Our starting design is a minibinder that lays a four-stranded sheet against a helix of Escherichia coli nicotinamidase, with its amino-terminal loop stretched over the neighbouring surface.

Here is the target: MPPRALLLVDLQNDFCAGGALAVPEGDSTVDVANRLIDWCQSRGEAVIASQDWHPANHGSFASQHGVEPYTPGQLDGLPQTFWPDHCVQNSEGAQLHPLLHQKAIAAVFHKGENPLVDSYSAFFDNGRRQKTSLDDWLRDHEIDELIVMGLATDYCVKFTVLDALQLGYKVNVITDGCRGVNIQPQDSAHAFMEMSAAGATLYTLADWEETQG

And here is the binder: SNIDESRIRVYVWRVLFDGRLWYVLLQVEASGVIFVIMDPDGEIHEFDTEAMTDDELVEAAHDFFRDHTEGDGAKSGDVQRLLAELAERLRNR

A model of the two together, with the target as the first chain:
Amino acid sequence: MPPRALLLVDLQNDFCAGGALAVPEGDSTVDVANRLIDWCQSRGEAVIASQDWHPANHGSFASQHGVEPYTPGQLDGLPQTFWPDHCVQNSEGAQLHPLLHQKAIAAVFHKGENPLVDSYSAFFDNGRRQKTSLDDWLRDHEIDELIVMGLATDYCVKFTVLDALQLGYKVNVITDGCRGVNIQPQDSAHAFMEMSAAGATLYTLADWEETQG
Amino acid sequence: SNIDESRIRVYVWRVLFDGRLWYVLLQVEASGVIFVIMDPDGEIHEFDTEAMTDDELVEAAHDFFRDHTEGDGAKSGDVQRLLAELAERLRNR
């Protein structure tokens, strides 16, 4: 059996309709996720998720600096976009989407807990100062290939994919399961290009099912 | 299926010319298309697709490779295949 896992990136209420950092059409990713969850379960392939999990005083929040959301700046010496308060630990906004088939998720990897540094990648914080347990979990389960989808294309998805490739994983990205913040209109396209140039293979869900299954 | 009516499709082509790789991306959404080319130095070139017909976009892609490659790279087999597939994806969106 191929050692492959589905990684669902940040499918949380705050990134979906009505959330504090709603990604345009972010809710549309949930149907794609559920179809991939069912596909993976039928093959005995693991399903895992990342989850933004910020303290209420997280340094990435615009409110902590008296600036407008989506303002660029610096956080502890690193480039930072300052966000609306979102995915605050234990809040409704931080919960995984209620329509997601969550019982199938074998493990959840929290990120963004350190208030001094943001964490877009599910593997490392933005300063690469600390790693999450995701890489160790994957190695312990002899997984070397990922199917990746989630929110947001141009942030957490992109940086997770780039880190996975750098760590030596084979990476497949399901594009119709990704939605971008798109501060600039072409940010998602740029992100998909960067992922592909780094070695990821891009599929629509339909093409994935046809070729893999 | 409702998922088959998804509004975001992404197509990527790898174009090898003179030993160097170019990446070409078409993103198709309900609101329109986004078309970008990454040159071998990693620079991304954007196209003003809102101001173009499909035929104009294919011609712009052709002209891009003609103008950015030695020896008229637009005539290479990889670029010709790209142009044919680009036209097909635009027509069938």
């Amino acid at each position: 059996m191929p050692p492959r896992a589905l990684l669902l990136v940040d499918l949380q209420n705050d990134f979906c309709a009505g959330g504090a950092l709603a990604v345009p059409e972010g809710d549309s990713t949930v149907d794609v996720a559920n179809r991939l969850i069912d596909w993976c379960q039928s093959r005995g392939e693991a399903v895992i998720a990342s989850q933004d999990w910020h303290p209420a005083n997280h340094g990435s929040f615009a409110s902590q600096h008296g600036v407008e959301p989506y303002t660029p700046g610096q956080l502890d010496g690193l480039p930072q976009t300052f966000w609306p308060d979102h995915c605050v630990q234990n809040s409704e906004g931080a919960q995984l989407h209620p329509l997601l088939h969550q019982k199938a998720i074998a493990a959840v990897f929290h990120k963004g807990e350190n208030p001094l540094v943001d964490s877009y990648s599910a593997f490392f914080d933005n300063g690469r100062r600390q790693k999450t347990s995701l890489d160790d979990w994957l190695r312990d389960h002899e997984i070397d290939e990922l199917i990746v989808m989630g929110l947001a294309t141009d942030y957490c998805v992109k940086f997770t994919v780039l880190d996975a490739l750098q760590l030596g994983y084979k990476v497949n990205v399901i594009t119709d399961g990704c939605r971008g913040v798109n501060i600039q209109p072409q940010d998602s396209a740029h992100a998909f290009m960067e992922m592909s140039a780094a070695g990821a293979t891009l599929y629509t869900l339909a093409d994935w099912e046809e070729t893999q299954g | 299926s409702n998922i088959d009516e998804s509004r975001i499709r992404v197509y990527v082509w790898r174009v090898l010319f003179d030993g160097r790789l170019w990446y070409v991306l078409l993103q198709v959404e309900a609101s329109g298309v986004i078309f970008v080319i990454m040159d071998p130095d990693g620079e991304i070139h954007e196209f003003d697709t809102e101001a173009m017909t499909d035929d104009e976009l294919v011609e712009a892609a052709h002209d891009f490779f003609r103008d950015h490659t030695e020896g008229d790279g637009a005539k290479s087999g990889d670029v010709q295949r790209l142009l044919a597939e680009l036209a097909e994806r635009l027509r069938n969106r």

The binder has 93 residues, so every three-digit number belongs to the target. Its Tyr23, Leu25, Gln27, Ile34 and Met38 cover a hydrophobic stripe made of Ala189, Phe192, Met193 and Ala197. Nearby, its Glu46 hydrogen-bonds to His190, while its Ile8 rests on Arg179. All structures and changes in binding here are predicted, and none is measured. We compare each mutant with the reference, the best design so far.

We begin with I3R, V12L and E46Q, which together are inferior by the score. The binder's Ile3 lay against target residues Asp31, Val32, Arg35 and Leu205, whereas arginine finds no lasting partner. Leu12 still meets Ser196, and Gln46 keeps the hydrogen bond to His190 but stops packing against it. Lost packing may be the cost, though we cannot single out one replacement.

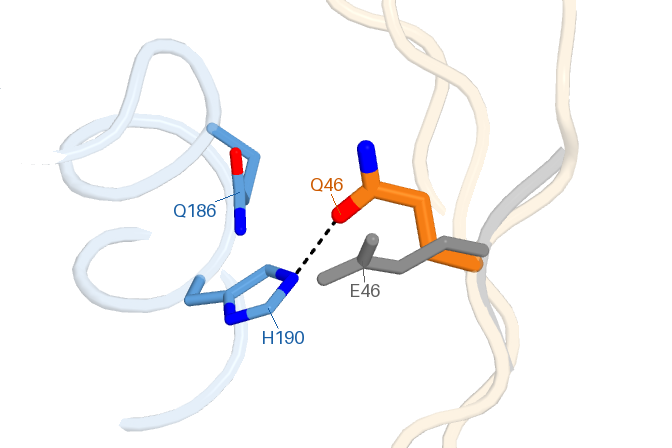
E46Q beside Gln186 and His190, with the old side chain gray, the new one orange and target residues blue. The close-ups each come from a single predicted structure, whose polar contacts are dashed; a bond that most other predictions lack is treated as absent in the text.

I34T alone is inferior to the reference. Threonine touches Gln186 and Ala189 just as isoleucine does, so the contacts offer no clear explanation.

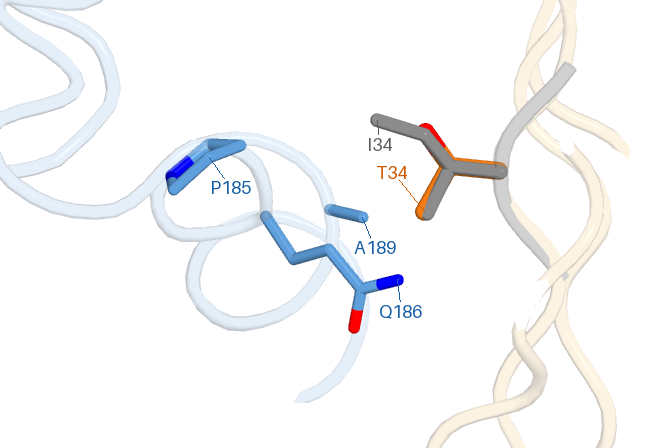
I34T with target residues Pro185, Gln186 and Ala189.

Combining D4Y, S6R and E46S leaves the score about level. Previously unengaged, position 4 now hydrogen-bonds to the target's Arg35 and Glu209, and Arg6 forms a salt bridge with the target's Glu25. Ser46 bonds to Gln186 but gives up His190. Gains and losses may cancel, and we keep the starting design.

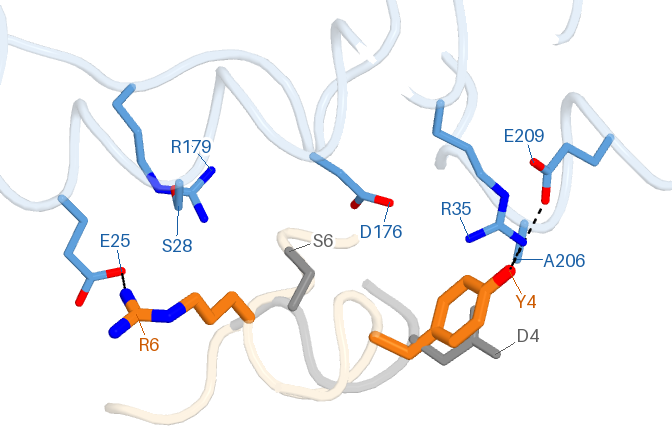
S6R and D4Y among the target's Glu25, Arg35, Arg179 and Glu209.

The mutant with I8Y, L25M and I34L is probably inferior. Tyr8 adds a contact with Asp176, but the binder's Met25 loses Phe192, and Leu34 leaves Gln186 and only grazes Ala189. The binder's Gln27 also lets go of Ala189, which suggests a looser fit along the helix.

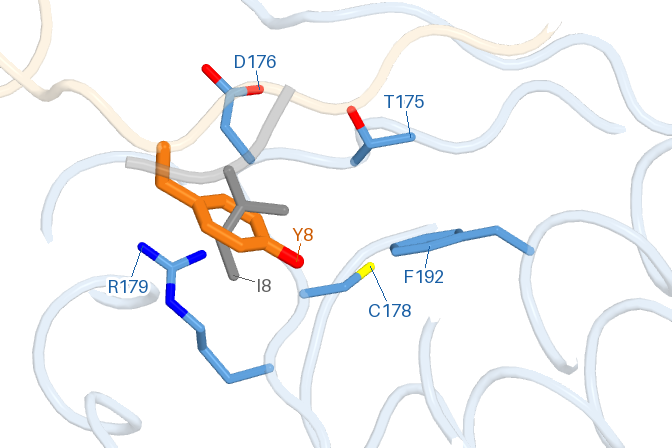
I8Y near the target's Asp176 and Arg179.

R7E is superior by the score and becomes the reference. Arginine hardly reached Arg179, while glutamate settles against Thr204. That contact, or removing a positive charge near Arg179, may outweigh placing a carboxylate close to Asp176.

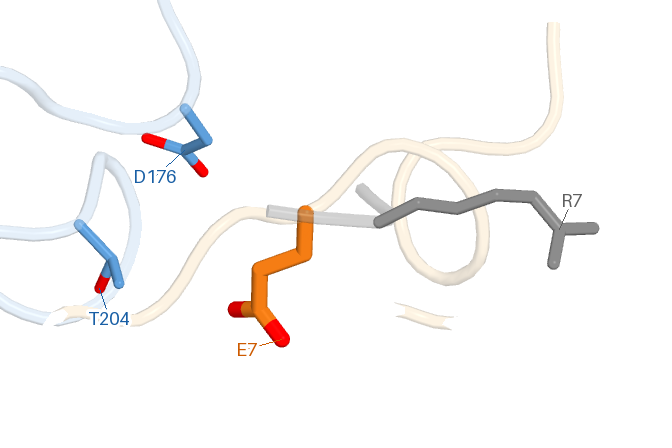
R7E with target residues Asp176 and Thr204.

On this background, S6D makes little difference. The hydrogen bond from position 6 to Arg179 uses the binder's backbone, so it survives. Aspartate gains a contact with the target's Ser28 but also approaches the like-charged Glu25 there.

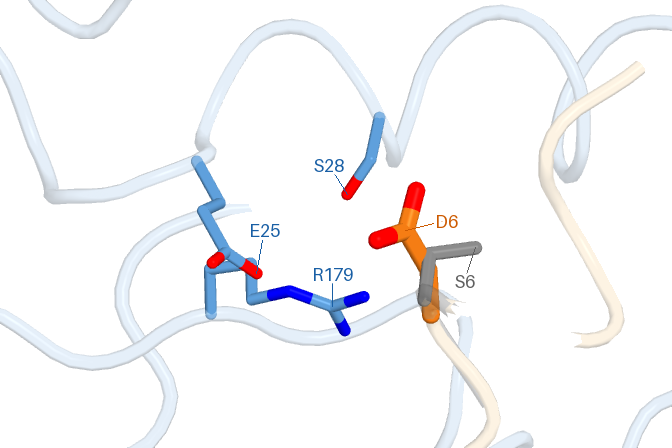
S6D beside the target's Glu25, Ser28 and Arg179.

I34T returns, now alongside Glu7, and scores about even with the reference. Threonine keeps Ala189 and loses Gln186, while the binder's Ile3 regains packing that this reference lacks. That might compensate, and it reminds us that one replacement can fare differently in different backgrounds.

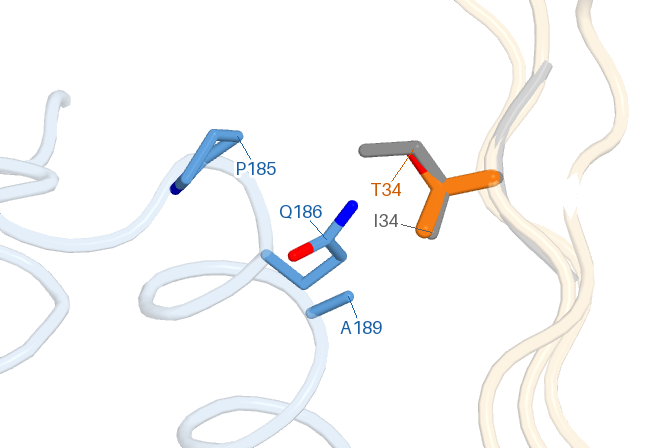
I34T facing the target's Pro185, Gln186 and Ala189.

With R14Y, the mutant is inferior. Both arginine and tyrosine hydrogen-bond to Ser196, including its backbone. The replacement removes a charge and adds a rigid ring, but the contacts do not tell us whether either matters.

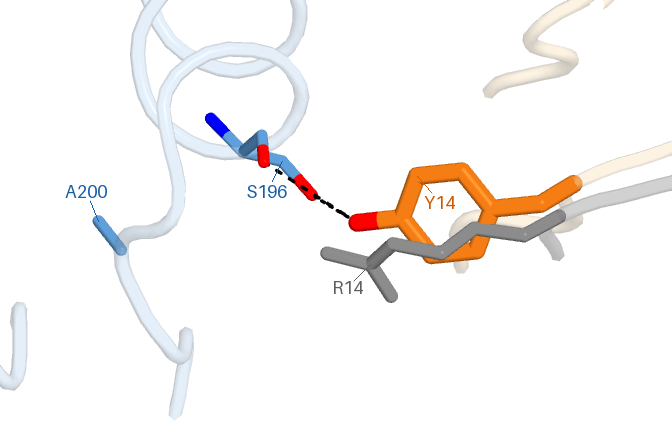
R14Y with target residues Ser196 and Ala200.

I8R is far inferior by the score. Isoleucine lay against Asp176 and Arg179, with its backbone bonded to Thr175. Arginine preserves that bond, reaches Phe192 and adds hydrogen bonds to Thr153 and the backbone of Cys178. However, it also puts a positive charge beside Arg179. Repulsion, plus the cost of stripping water from a charged group, plausibly overwhelms the new bonds.

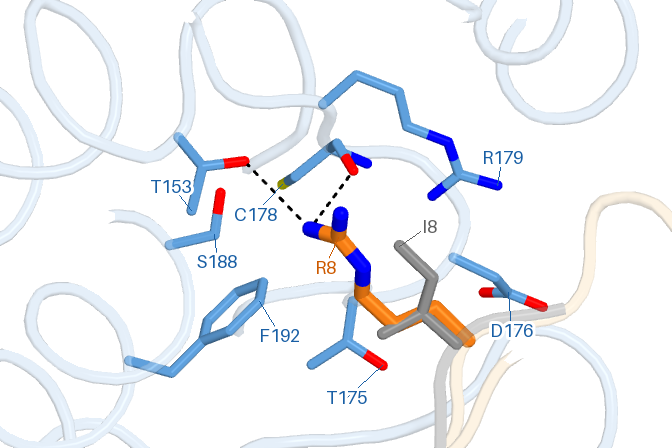
I8R among the target's Thr153, Thr175, Cys178, Arg179 and Phe192.

Now take E46D, which is far superior and joins Glu7 in the reference. Aspartate retains the contact with Gln186 and the hydrogen bond to His190, though it no longer packs against the histidine. Elsewhere, the binder's Met38 picks up Ala197 and its Ile44 picks up Met193. Perhaps a side chain shorter by one methylene makes the same bond while letting the sheet sit more snugly.

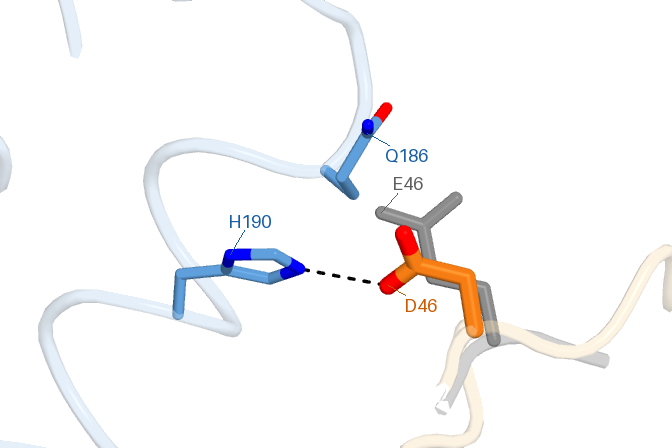
E46D beside the target's Gln186 and His190.

S6G produces no real change in the score. Glycine makes the same backbone bond to Arg179 as serine, so the hydroxyl appears dispensable.

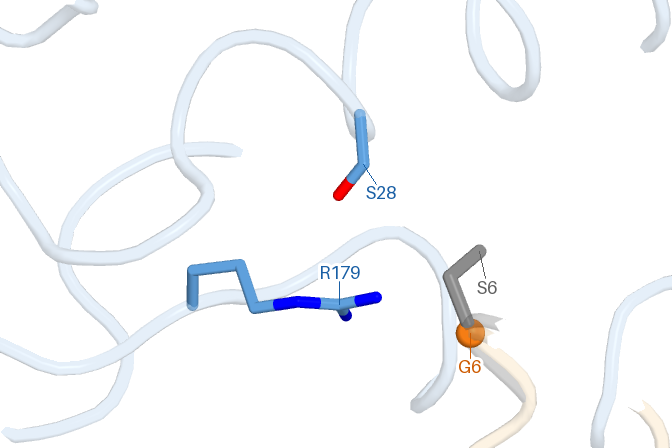
S6G with target residues Ser28 and Arg179.

V24W also ties, roughly, with the reference. Both side chains merely brush Met193. Residues alternate sides along a strand, and since binder positions 23 and 25 face the target, the added bulk probably points away.

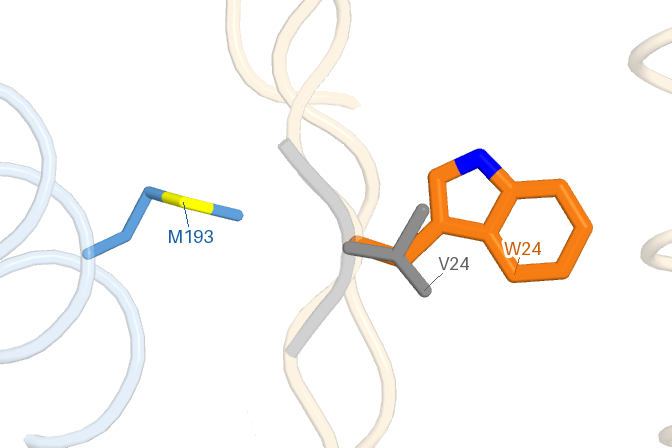
V24W and the target's Met193.

By the score, D46L is inferior. Leucine still touches Gln186 but cannot supply aspartate's hydrogen bond to His190. The binder's Ile34 also loses its contacts and its Gln27 loses a bond to Ala189, so a polar anchor here may steady the neighbouring strands.

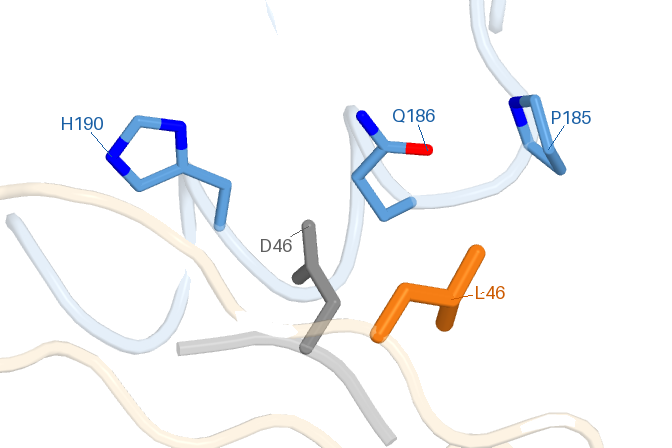
D46L near the target's Pro185, Gln186 and His190.

Together, E7K, Y23V and I37W give a far inferior mutant. Lys7 abandons Thr204, and the binder also loses its backbone bonds to Arg179 and Thr175 and the salt bridge from its Arg9 to Asp207. Val23 still meets Met193 and Ala197, and position 37 remains marginal. The disturbed loop is a reasonable suspect, although the three effects are not separated.

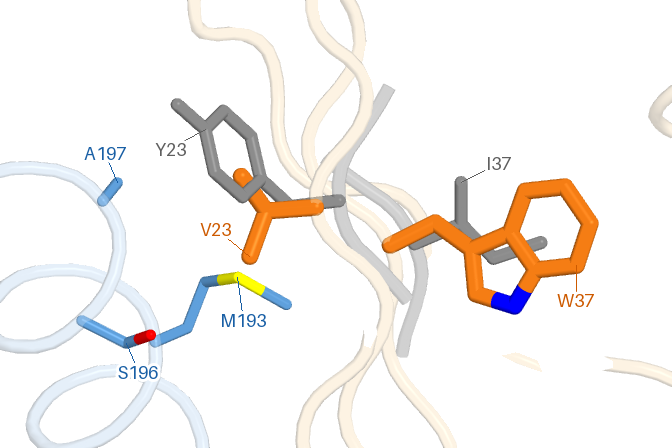
Y23V and I37W with the target's Met193, Ser196 and Ala197.

The combination of S6G, V24A and Q27M is superior, and we carry all three forward. Positions 6 and 24 keep their previous contacts. Met27 gives up glutamine's hydrogen bond to the backbone of Ala189, still covers Ala189 and Phe192, and extends to Ser188. A flexible, nonpolar side chain plausibly suits this patch, but the gain belongs to the set.

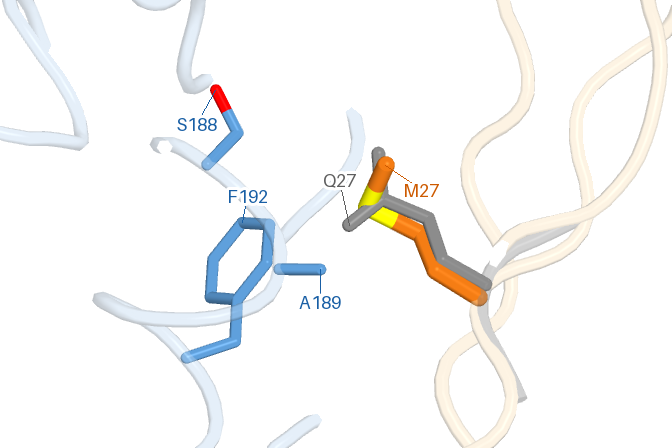
Q27M against the target's Ser188, Ala189 and Phe192.

Against this new reference, M38W is inferior. Tryptophan has the same partners as methionine, namely Met193, Glu194 and Ala197. The binder's Val36 gains His190, but its Ile44 loses Met193, so the large ring may crowd the packing next door.

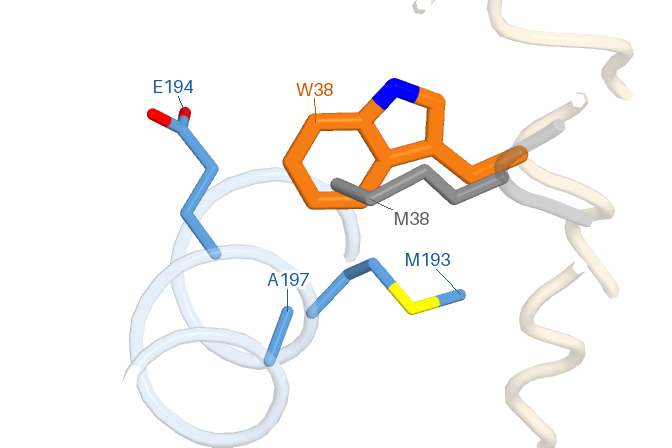
M38W beside the target's Met193, Glu194 and Ala197.

A mutant carrying I8L, L21K and I34T comes out about equal. Leu8 keeps the backbone bond to Thr175 and trades Arg179 for Asp176 and Phe192. Position 21 has no stable partner before or after, and Thr34 again holds Ala189 while releasing Gln186. The reference stands.

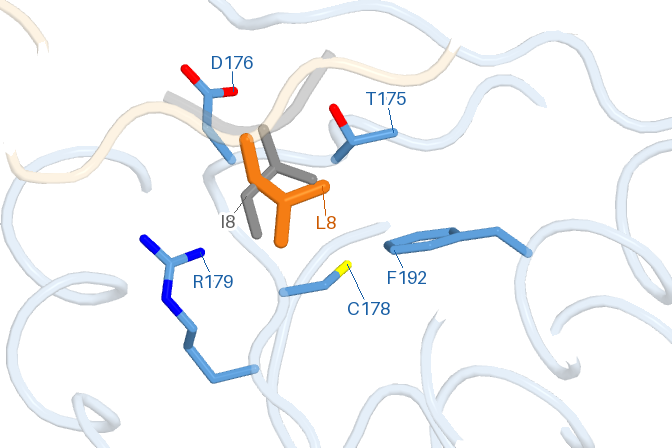
I8L among the target's Thr175, Asp176, Arg179 and Phe192.

G6K, I8Q and M27L likewise leave the score essentially unchanged. Lys6 exchanges the bond to Arg179 for a salt bridge with the target's Glu25. Gln8 stays against Arg179 and bonds to the backbones of Thr175 and Cys178, while Leu27 keeps Ala189 but loses Ser188 and Phe192. New polar contacts may offset the thinner packing, and none of these replacements is retained.

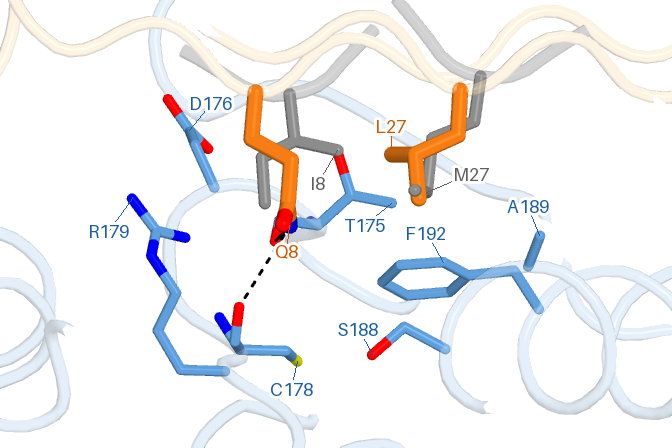
I8Q and M27L with the target's Thr175, Cys178, Arg179, Ala189 and Phe192.

The best design overall therefore carries S6G, R7E, V24A, Q27M and E46D. It is far superior to the start by the score, and its interface is predicted with confidence.

Its sequence is: SNIDEGEIRVYVWRVLFDGRLWYALLMVEASGVIFVIMDPDGEIHDFDTEAMTDDELVEAAHDFFRDHTEGDGAKSGDVQRLLAELAERLRNR

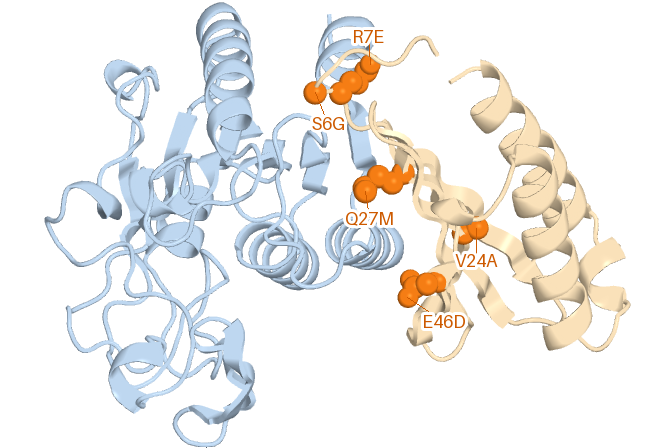
The final complex, with the target pale blue, the binder pale orange and side chains that differ from the start as orange spheres.

So what does this target want? The predictions favor a largely nonpolar sheet over the helix from Ala189 to Ala197, supplied by the binder's Tyr23, Leu25, Met27, Ile34, Met38 and Ile44, with Val10 and Val12 alongside. At the edge, they favor a short hydrogen-bonding side chain, Asp46, facing Gln186 and His190. In and beside the binder's loop, they favor Glu7 against Thr204, an uncharged residue at position 8, backbone bonds to Thr175 and Arg179, and Arg9 paired with Asp207. Binder positions 6 and 24 tolerate variety.

The predictions argue against arginine at binder position 8, leucine at 46, tyrosine at 14 and tryptophan at 38, and threonine at 34 is neutral at best. They also caution against choosing a side chain for its extra hydrogen bonds without asking whether its size and charge suit the site.